A helical face rich in greasy side chains makes an inviting surface for a binder, but this one also carries charge: an aspartate at one edge and a lysine in the midst of the hydrophobic residues. A binder has to cover the greasy surface without leaving the lysine's charge unanswered. The target is a two-component system response regulator from a Thermoplasmatota archaeon, possibly one domain of the full protein. Proteins of this family typically change their activity when a partner kinase passes them a phosphate. The binder is a nanobody, a single antibody domain that reaches its target mainly through three variable loops, CDR1, CDR2 and CDR3.

Structures and outcomes alike are computed, not measured: each reported effect rests on how a structure prediction model judges the interface. Whether any of these designs binds in reality is unknown.

Target sequence: MKKIIAVDDELDLLFTIKKVIEYSNDDYKVTTIDSGKKLFQQLKKETPDLILLDIMMPVENGWEIHKKIKSTPEWSRIPIIFISSVVDDTSKRTAREMGDDYLEKPFTFDDLNTKIKNVLNKIK

Starting nanobody sequence: QVQLVESGGGLVQPRGSLRLSCAASGFTDSPLVMSWYRQAPGKEREMVSTIYLLIDGTNYSDSVKGRFTISRDNAKNTVYLHMNSLKPEDTAVYYCNAETPDENPWGQGTQVTVSS

Structure prediction before any mutation:
Amino acid sequence: MKKIIAVDDELDLLFTIKKVIEYSNDDYKVTTIDSGKKLFQQLKKETPDLILLDIMMPVENGWEIHKKIKSTPEWSRIPIIFISSVVDDTSKRTAREMGDDYLEKPFTFDDLNTKIKNVLNKIK
Amino acid sequence: QVQLVESGGGLVQPRGSLRLSCAASGFTDSPLVMSWYRQAPGKEREMVSTIYLLIDGTNYSDSVKGRFTISRDNAKNTVYLHMNSLKPEDTAVYYCNAETPDENPWGQGTQVTVSS
Repeated sequence: MKKIIAVDDELDLLFTIKKVIEYSNDDYKVTTIDSGKKLFQQLKKETPDLILLDIMMPVENGWEIHKKIKSTPEWSRIPIIFISSVVDDTSKRTAREMGDDYLEKPFTFDDLNTKIKNVLNKIK
Repeated sequence: QVQLVESGGGLVQPRGSLRLSCAASGFTDSPLVMSWYRQAPGKEREMVSTIYLLIDGTNYSDSVKGRFTISRDNAKNTVYLHMNSLKPEDTAVYYCNAETPDENPWGQGTQVTVSS
């Protein structure tokens, strides 16, 4: 079973993401989280196979959260897919240089599932 | 007072077509997920098709793929099921379902009967 955490402050989008991913693959389990604080509490309990991380969030944005994850040895290898409404070419390049990926809003069912499959298939 | 009202059911010949409608009202915000389910006599209720609001995409059961099409009119908060190439095994009560994080209401159902 692959464990996925989705982090976004838009609760309706989180609900929809969970439905889409879990419908597409019975082996995927999505935990939805709406803040950096709750994310770090969850990471201390259990390490996921993948984090979907929204960039534009209040209090602590996705870049700040990403930096904390990558600077923590026990979490630094967790693959991350960023989710954003606006992602310039520089931000896309930076994510890829860190070994991570991105998904631009709005996205389709197929885009989401393809990104997840590609990342999880690289983890052997 | 959230309501889902199905319409468009009836008696149809094999290889015929029907369009079902499901009008949603009373929601504070538009439903995030809308689906059609069906239940034939003596069988469990099964998913037929699903459409999402915030993520572009649709799902179909294998038994209806290629024959049925789900669509959504967001301005009217209405979901349609276009049923083509109907078969006797499509005979069932068809139910509309809507989902939000807080609510998961069902319609009363509409009967579709495909003559054998």

Residues are numbered sequentially along each chain, so nanobody numbers may differ from standard antibody schemes.

In the starting model, CDR2 covers most of the site. Binder Ile55 sits among target Leu13, Thr16, Ile17, Val20, Phe107, Thr108 and Phe109. Beside it, binder Tyr52 lies against target Thr16, Val20 and Phe109, while binder Leu54 meets target Asp12 and Leu13. Binder Asp56 touches target Thr108 and shares a backbone-to-backbone hydrogen bond with target Phe109. From CDR1, binder Leu32 reaches target Asp12 and Phe15. From CDR3, binder Glu99 forms a salt bridge with target Lys19 and rests against target Phe15, which binder Pro101 also touches. This starting design is the first parent sequence.

Step 1 places aspartate in place of Thr100, in CDR3. The substitution is predicted to improve binding, and it is carried forward. Residue 100 makes only marginal contact with target Phe15, as threonine or as aspartate, so its own contacts do not explain the gain. Elsewhere in the model, binder Tyr52 now also lies along target Lys19 and binder Glu99 gains a hydrogen bond to target Tyr23, while binder Met47 and Asn59 let go of Tyr23.

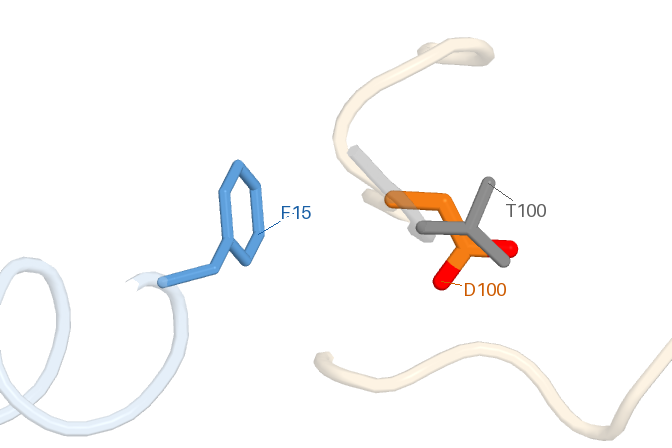
Aspartate in place of Thr100 in the nanobody, with the old side chain in gray, the new one in orange and target Phe15 in blue. The close-ups each come from a single predicted structure, whose polar contacts are dashed; the text follows the consensus of the predictions, so the two can differ.

Step 2 combines tryptophan in place of Ile55, in CDR2, with tyrosine in place of Asp100, in CDR3. Together they are predicted to impair binding severely, and the parent sequence stays as it is. Ile55 fills a crowded hydrophobic spot between the target's helix and its Phe107–Phe109 loop, whereas Asp100 sits at the margin near Phe15. The model no longer settles on a trustworthy placement, so no new contacts can be read. Tryptophan is much larger than isoleucine and may simply not fit, but the pair does not show how much each substitution contributes.

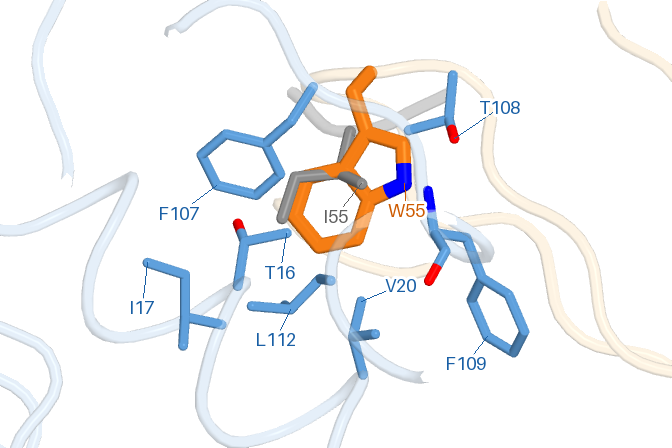
Tryptophan in place of Ile55, laid onto the earlier design's pose, near target Thr16, Ile17, Val20, Phe107, Thr108, Phe109 and Leu112.

Step 3 brings two CDR2 substitutions, isoleucine in place of Tyr52 and phenylalanine in place of Gly57. The pair is predicted to impair binding by a large margin and is not kept. In the parent sequence, Tyr52 spans target Thr16, Lys19, Val20 and Phe109, while Gly57 only brushes Phe109. Isoleucine keeps the greasy character of position 52 but gives up the aromatic ring and the hydroxyl, a plausible loss on this mixed surface. Phenylalanine adds bulk where there was no side chain at all. The placement is again unreliable, and the two effects cannot be separated.

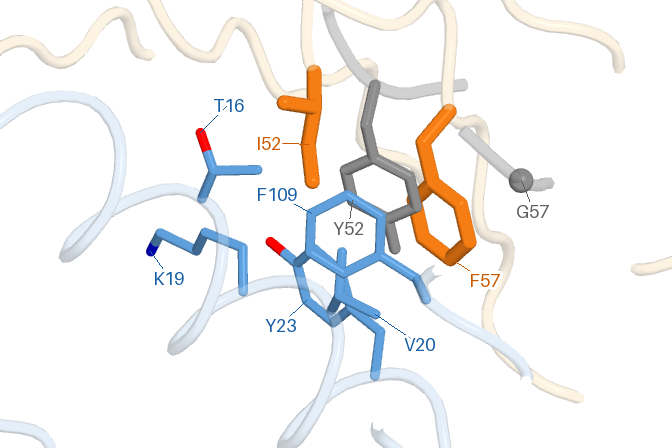
Isoleucine in place of Tyr52 and phenylalanine in place of Gly57, near target Thr16, Lys19, Val20, Tyr23 and Phe109.

Step 4 tests phenylalanine in place of Tyr52 on its own. Binding is predicted to be impaired, though less drastically than in the previous step, and the parent sequence is retained. The ring still lies against target Lys19, Val20 and Phe109, but contact with Thr16 disappears. Binder Leu54 also loses target Leu13, and binder Glu99 loses its hydrogen bond to Tyr23. Since phenylalanine differs from tyrosine only by lacking the hydroxyl, that polar group probably matters here.

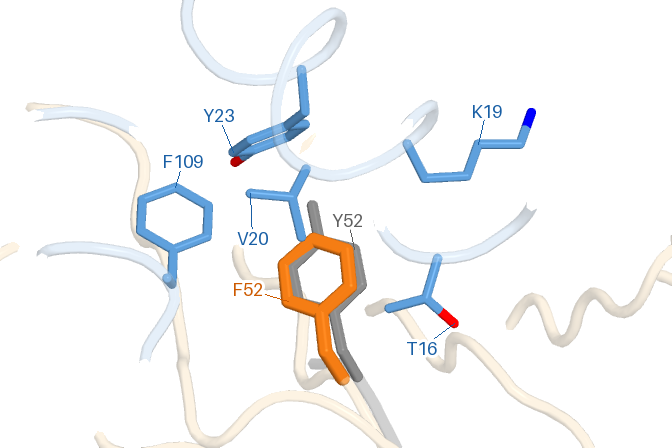
Phenylalanine in place of Tyr52, near target Thr16, Lys19, Val20, Tyr23 and Phe109.

Step 5 puts isoleucine in place of Leu54, in CDR2. The prediction barely moves: binding is expected to be about the same, and leucine stays in the parent sequence. Both side chains rest against target Asp12 and Leu13. They are equal in size and greasiness and differ only in where they branch, which this spot appears to tolerate.

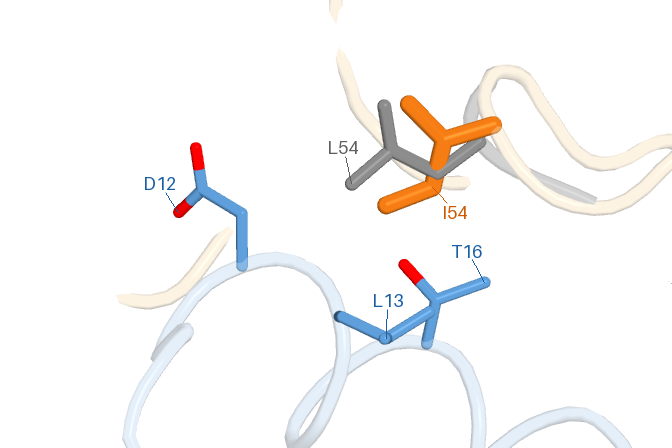
Isoleucine in place of Leu54, near target Asp12, Leu13 and Thr16.

Step 6 pairs alanine in place of Leu54 with arginine in place of Asn59, both in CDR2. This combination is predicted to impair binding heavily, and neither substitution is carried forward. Leu54 covers target Asp12 and Leu13, and Asn59 lies against Phe109. Alanine would leave much of the leucine's greasy surface unreplaced, while arginine brings length and positive charge to a place held by a small neutral side chain. Either could be costly; with no dependable placement and no single variant here, the blame stays shared.

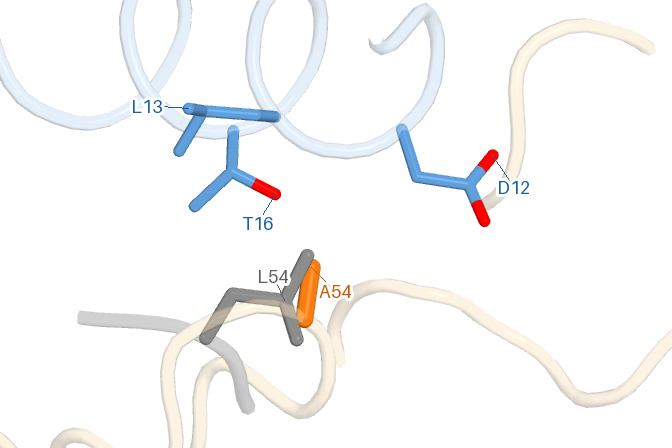
Alanine in place of Leu54, near target Asp12, Leu13 and Thr16.

Step 7 returns to position 52 with asparagine in place of Tyr52. Alone, this substitution is predicted to impair binding by a large margin, so tyrosine remains. The parent's tyrosine touches target Thr16, Lys19, Val20 and Phe109; for asparagine the model offers no reliable arrangement. Asparagine is polar but small and has no ring, so it probably cannot cover the greasy part of this surface.

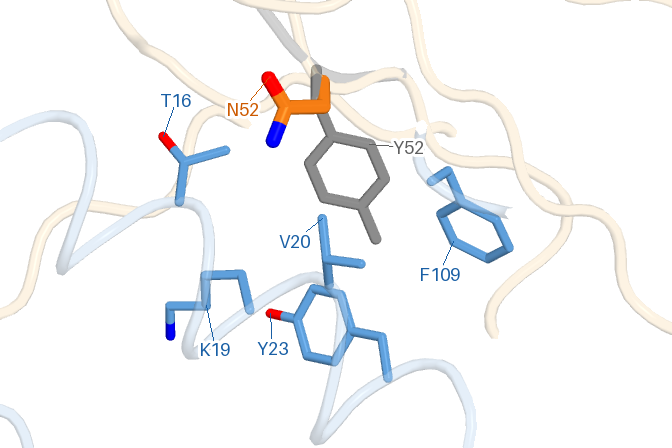
Asparagine in place of Tyr52, laid onto the earlier design's pose, near target Thr16, Lys19, Val20, Tyr23 and Phe109.

Step 8 joins isoleucine in place of Leu32, in CDR1, to methionine in place of Ile55, in CDR2. A large loss of binding is predicted, and the parent sequence is unchanged. Ile32 keeps the contacts with target Asp12 and Phe15. Met55 keeps most of its predecessor's neighbors and reaches target Leu112, but it gives up Leu13. Binder Leu54 loses Leu13 too, and binder Val33 and Tyr52 both come away from Lys19, although binder Met47 and Asn59 gain Tyr23. Methionine is greasy but more flexible than isoleucine, which may suit this enclosed spot less well; the pair alone cannot settle that.

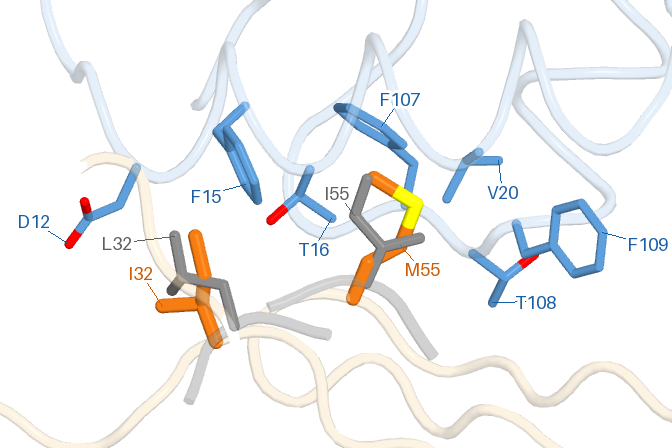
Isoleucine in place of Leu32 and methionine in place of Ile55, near target Asp12, Phe15, Thr16, Val20, Phe107, Thr108 and Phe109.

Step 9 takes one half of that pair, isoleucine in place of Leu32, by itself. It is predicted to impair binding, but not as badly as the pair did, and leucine is kept. Ile32 still touches target Asp12 but no longer Phe15. Contacts with Lys19 from binder Val33 and Tyr52 also vanish, as does Tyr52's contact with Thr16. Greasiness is unchanged, so the side chain's shape is the likelier issue. The milder result also suggests that methionine at position 55 added to the harm in the previous step.

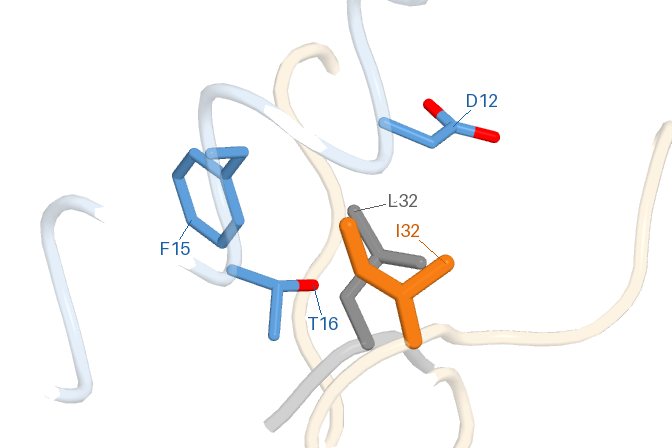
Isoleucine in place of Leu32, near target Asp12, Phe15 and Thr16.

Step 10 substitutes methionine in place of Glu99, in CDR3. Binding is predicted to be strongly impaired, and glutamate stays. In the parent sequence, Glu99 rests against target Phe15, forms a salt bridge with Lys19 and hydrogen-bonds to Tyr23. Methionine is similar in length but uncharged, so it cannot form that salt bridge, a likely reason for the loss. The model finds no placement that can be trusted for the variant.

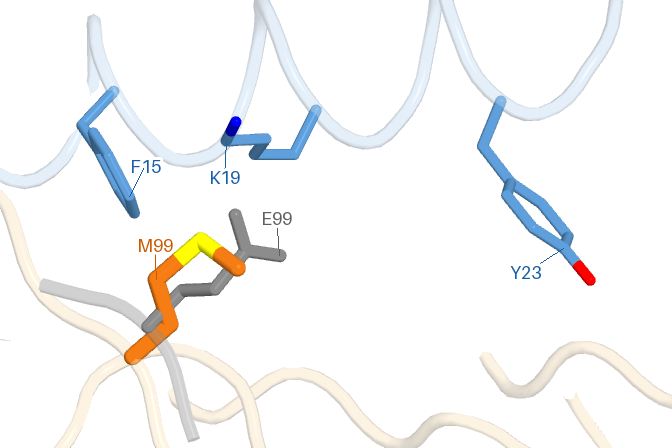
Methionine in place of Glu99, near target Phe15, Lys19 and Tyr23.

Step 11 sets aspartate in place of Thr58, in CDR2. The prediction is impaired binding, and the substitution is dropped. Thr58 only grazes target Phe109, and Asp58 loses even that, while binder Tyr52 comes away from Lys19. A negative charge close to an aromatic ring is probably less welcome than a small neutral side chain.

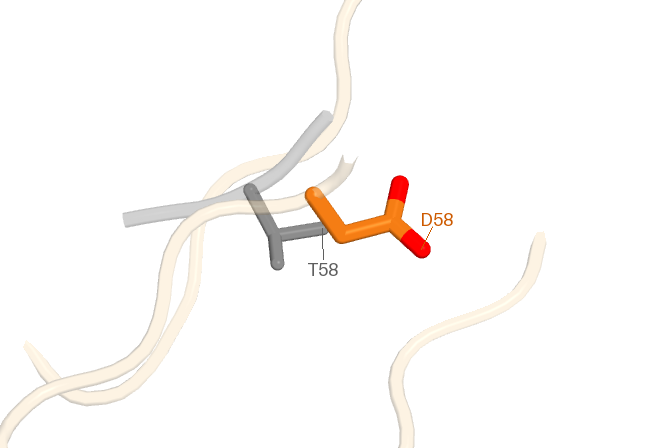
Aspartate in place of Thr58, with no target residue close enough to be drawn.

Step 12 moves to the far end of CDR3, with aspartate in place of Asn104. This substitution is predicted to improve binding and joins the parent sequence alongside Asp100. Neither asparagine nor aspartate at this position contacts the target. The visible change is elsewhere, where binder Asn59 gains a hydrogen bond to target Ser24. How a distant charge would bring that about is not clear from the contacts.

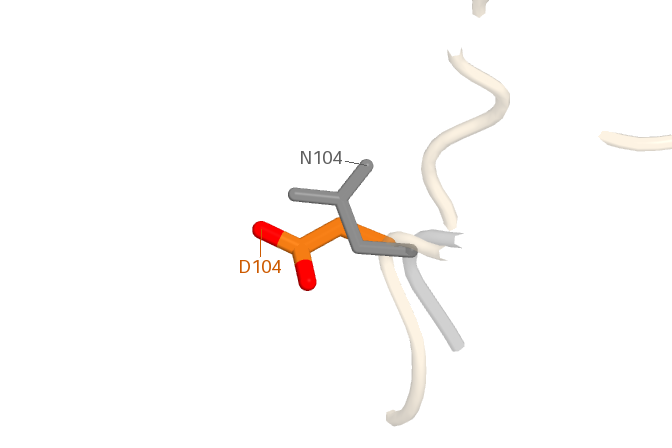
Aspartate in place of Asn104, with no target residue close enough to be drawn.

Step 13 combines phenylalanine in place of Tyr52 with methionine in place of Glu99. The two together are predicted to impair binding greatly, leaving the parent sequence as before. Phe52 stays on target Lys19, Val20, Tyr23 and Phe109 but loses Thr16. Met99 does lie against Phe15 and Lys19, yet the salt bridge and the hydrogen bond to Tyr23 are gone. Binder Ile55 also loses Phe109, and Asn59 loses Ser24. Greasy contact with the lysine seems a poor substitute for an opposite charge, though part of the loss may come from position 52.

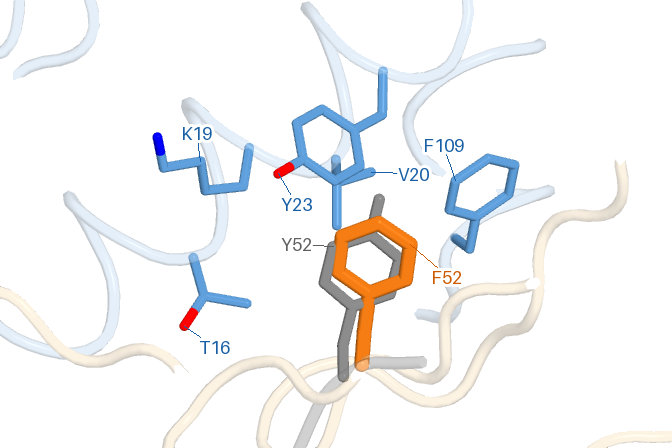
Phenylalanine in place of Tyr52, near target Thr16, Lys19, Val20, Tyr23 and Phe109.

Step 14 isolates phenylalanine in place of Tyr52 in the current parent sequence. It is predicted to impair binding severely, a larger penalty than the same substitution brought before Asp104 was present, and tyrosine is retained. Again the ring holds Lys19, Val20, Tyr23 and Phe109 while Thr16 is lost. The hydrogen bond between binder Asn59 and target Ser24 disappears as well. Loss of the hydroxyl remains the simplest explanation, but the contacts do not show why the penalty has grown.

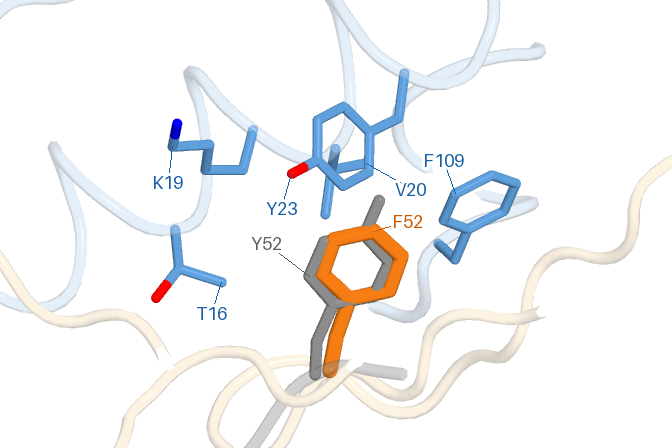
Phenylalanine in place of Tyr52 in the parent sequence that carries Asp104, near target Thr16, Lys19, Val20, Tyr23 and Phe109.

Step 15 changes CDR2 twice, with lysine in place of Leu53 and proline in place of Asp56. The pair is predicted to improve binding, and both substitutions enter the parent sequence. Neither Leu53 nor Lys53 contacts the target. Pro56 preserves the backbone-to-backbone hydrogen bond with target Phe109 and adds contact with Thr108. Proline's greasy, rigid ring may suit this loop, but the two substitutions were not tested apart, so neither can claim the gain.

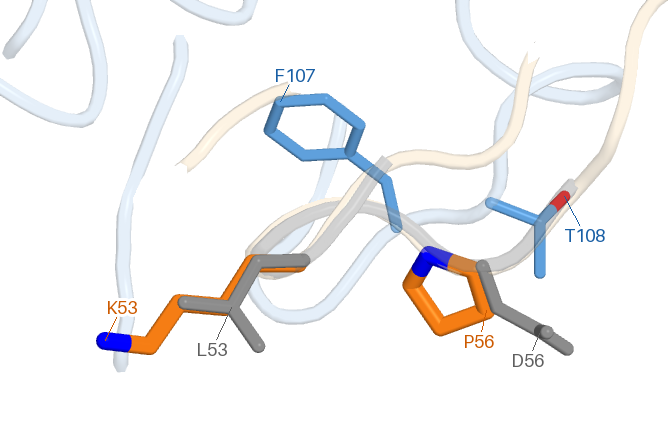
Lysine in place of Leu53 and proline in place of Asp56, near target Phe107 and Thr108.

Step 16 reverses an earlier change, with threonine in place of Asp100. Predicted binding stays about the same, and aspartate is kept. Both residues only skim target Phe15, which fits the small effect, although binder Met47 loses its contact with Tyr23. The benefit seen when aspartate first arrived here therefore seems to depend on the rest of the sequence.

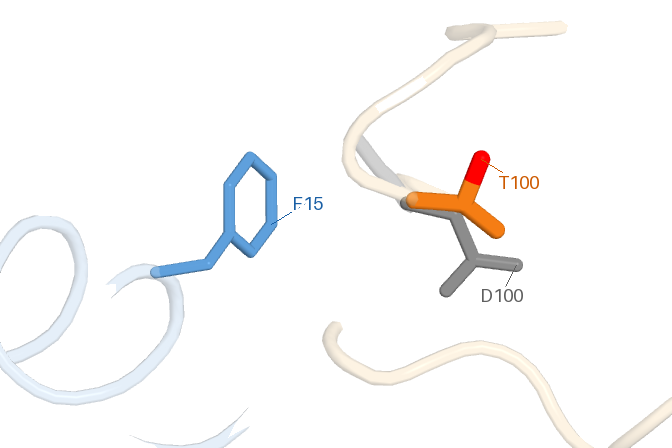
Threonine in place of Asp100, near target Phe15.

Step 17 couples proline in place of Ser30, in CDR1, with phenylalanine in place of Tyr52. No clear change in binding is predicted, and the parent sequence stands. Residue 30 is clear of the target either way. Phe52 now keeps Thr16, Lys19, Val20 and Phe109 and also touches Tyr23, but binder Ile55 loses Phe109 and Asn59 loses its hydrogen bond to Ser24. Retaining Thr16 may soften the loss of the hydroxyl. Whether Pro30 compensates, or the newer CDR2 makes phenylalanine more acceptable, remains open.

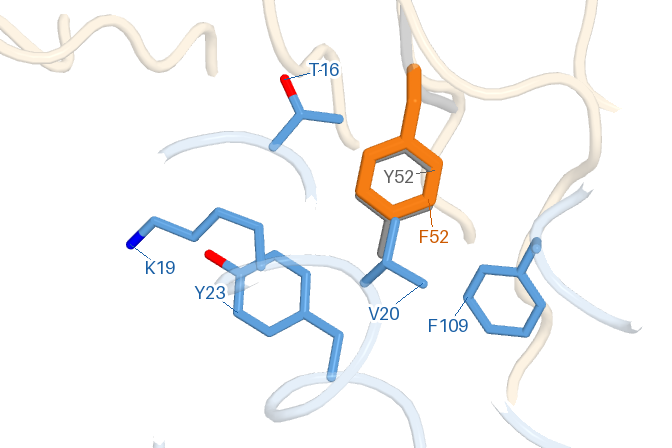
Phenylalanine in place of Tyr52, near target Thr16, Lys19, Val20, Tyr23 and Phe109.

The best design overall is the parent sequence left standing after these steps, with Lys53, Pro56, Asp100 and Asp104. It is predicted to bind far better than the starting design, and its modelled interface is a confident one.

Best nanobody sequence: QVQLVESGGGLVQPRGSLRLSCAASGFTDSPLVMSWYRQAPGKEREMVSTIYKLIPGTNYSDSVKGRFTISRDNAKNTVYLHMNSLKPEDTAVYYCNAEDPDEDPWGQGTQVTVSS

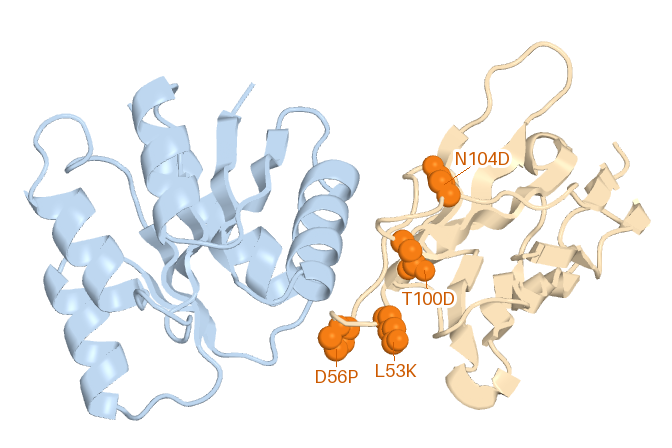
The whole modelled complex, with the target in pale blue, the nanobody in pale orange and the side chains that differ from the starting design as orange spheres.

What this target wants, as far as the predictions go, is a greasy CDR2 surface backed by a well-placed negative charge. Position 55 sits at the center, where isoleucine meets the helix and the Phe107–Phe109 loop; tryptophan and methionine both appeared only in pairs that fared far worse, so caution about replacing it is sensible but not fully isolated. Position 52 favors a large aromatic side chain with a hydroxyl. Asparagine there is strongly disfavored, and phenylalanine ranges from harmful to neutral depending on its company.

Position 99 calls for a negative charge to pair with target Lys19; methionine in its place is predicted to be very costly. Position 32 prefers leucine to isoleucine against target Asp12 and Phe15. Position 54 accepts either of those two, while the case against alanine there is tied to arginine at position 59, where asparagine can reach target Ser24.

At the edges, the predictions favor keeping a negative charge away from position 58 and tolerate either threonine or aspartate at position 100. Aspartate at position 104 helps without touching the target, and lysine at 53 with proline at 56 helps as a pair. The predictions therefore favor protecting the central greasy contacts and the salt bridge first, then exploring the rim, where small changes can still matter for reasons the contacts do not always reveal.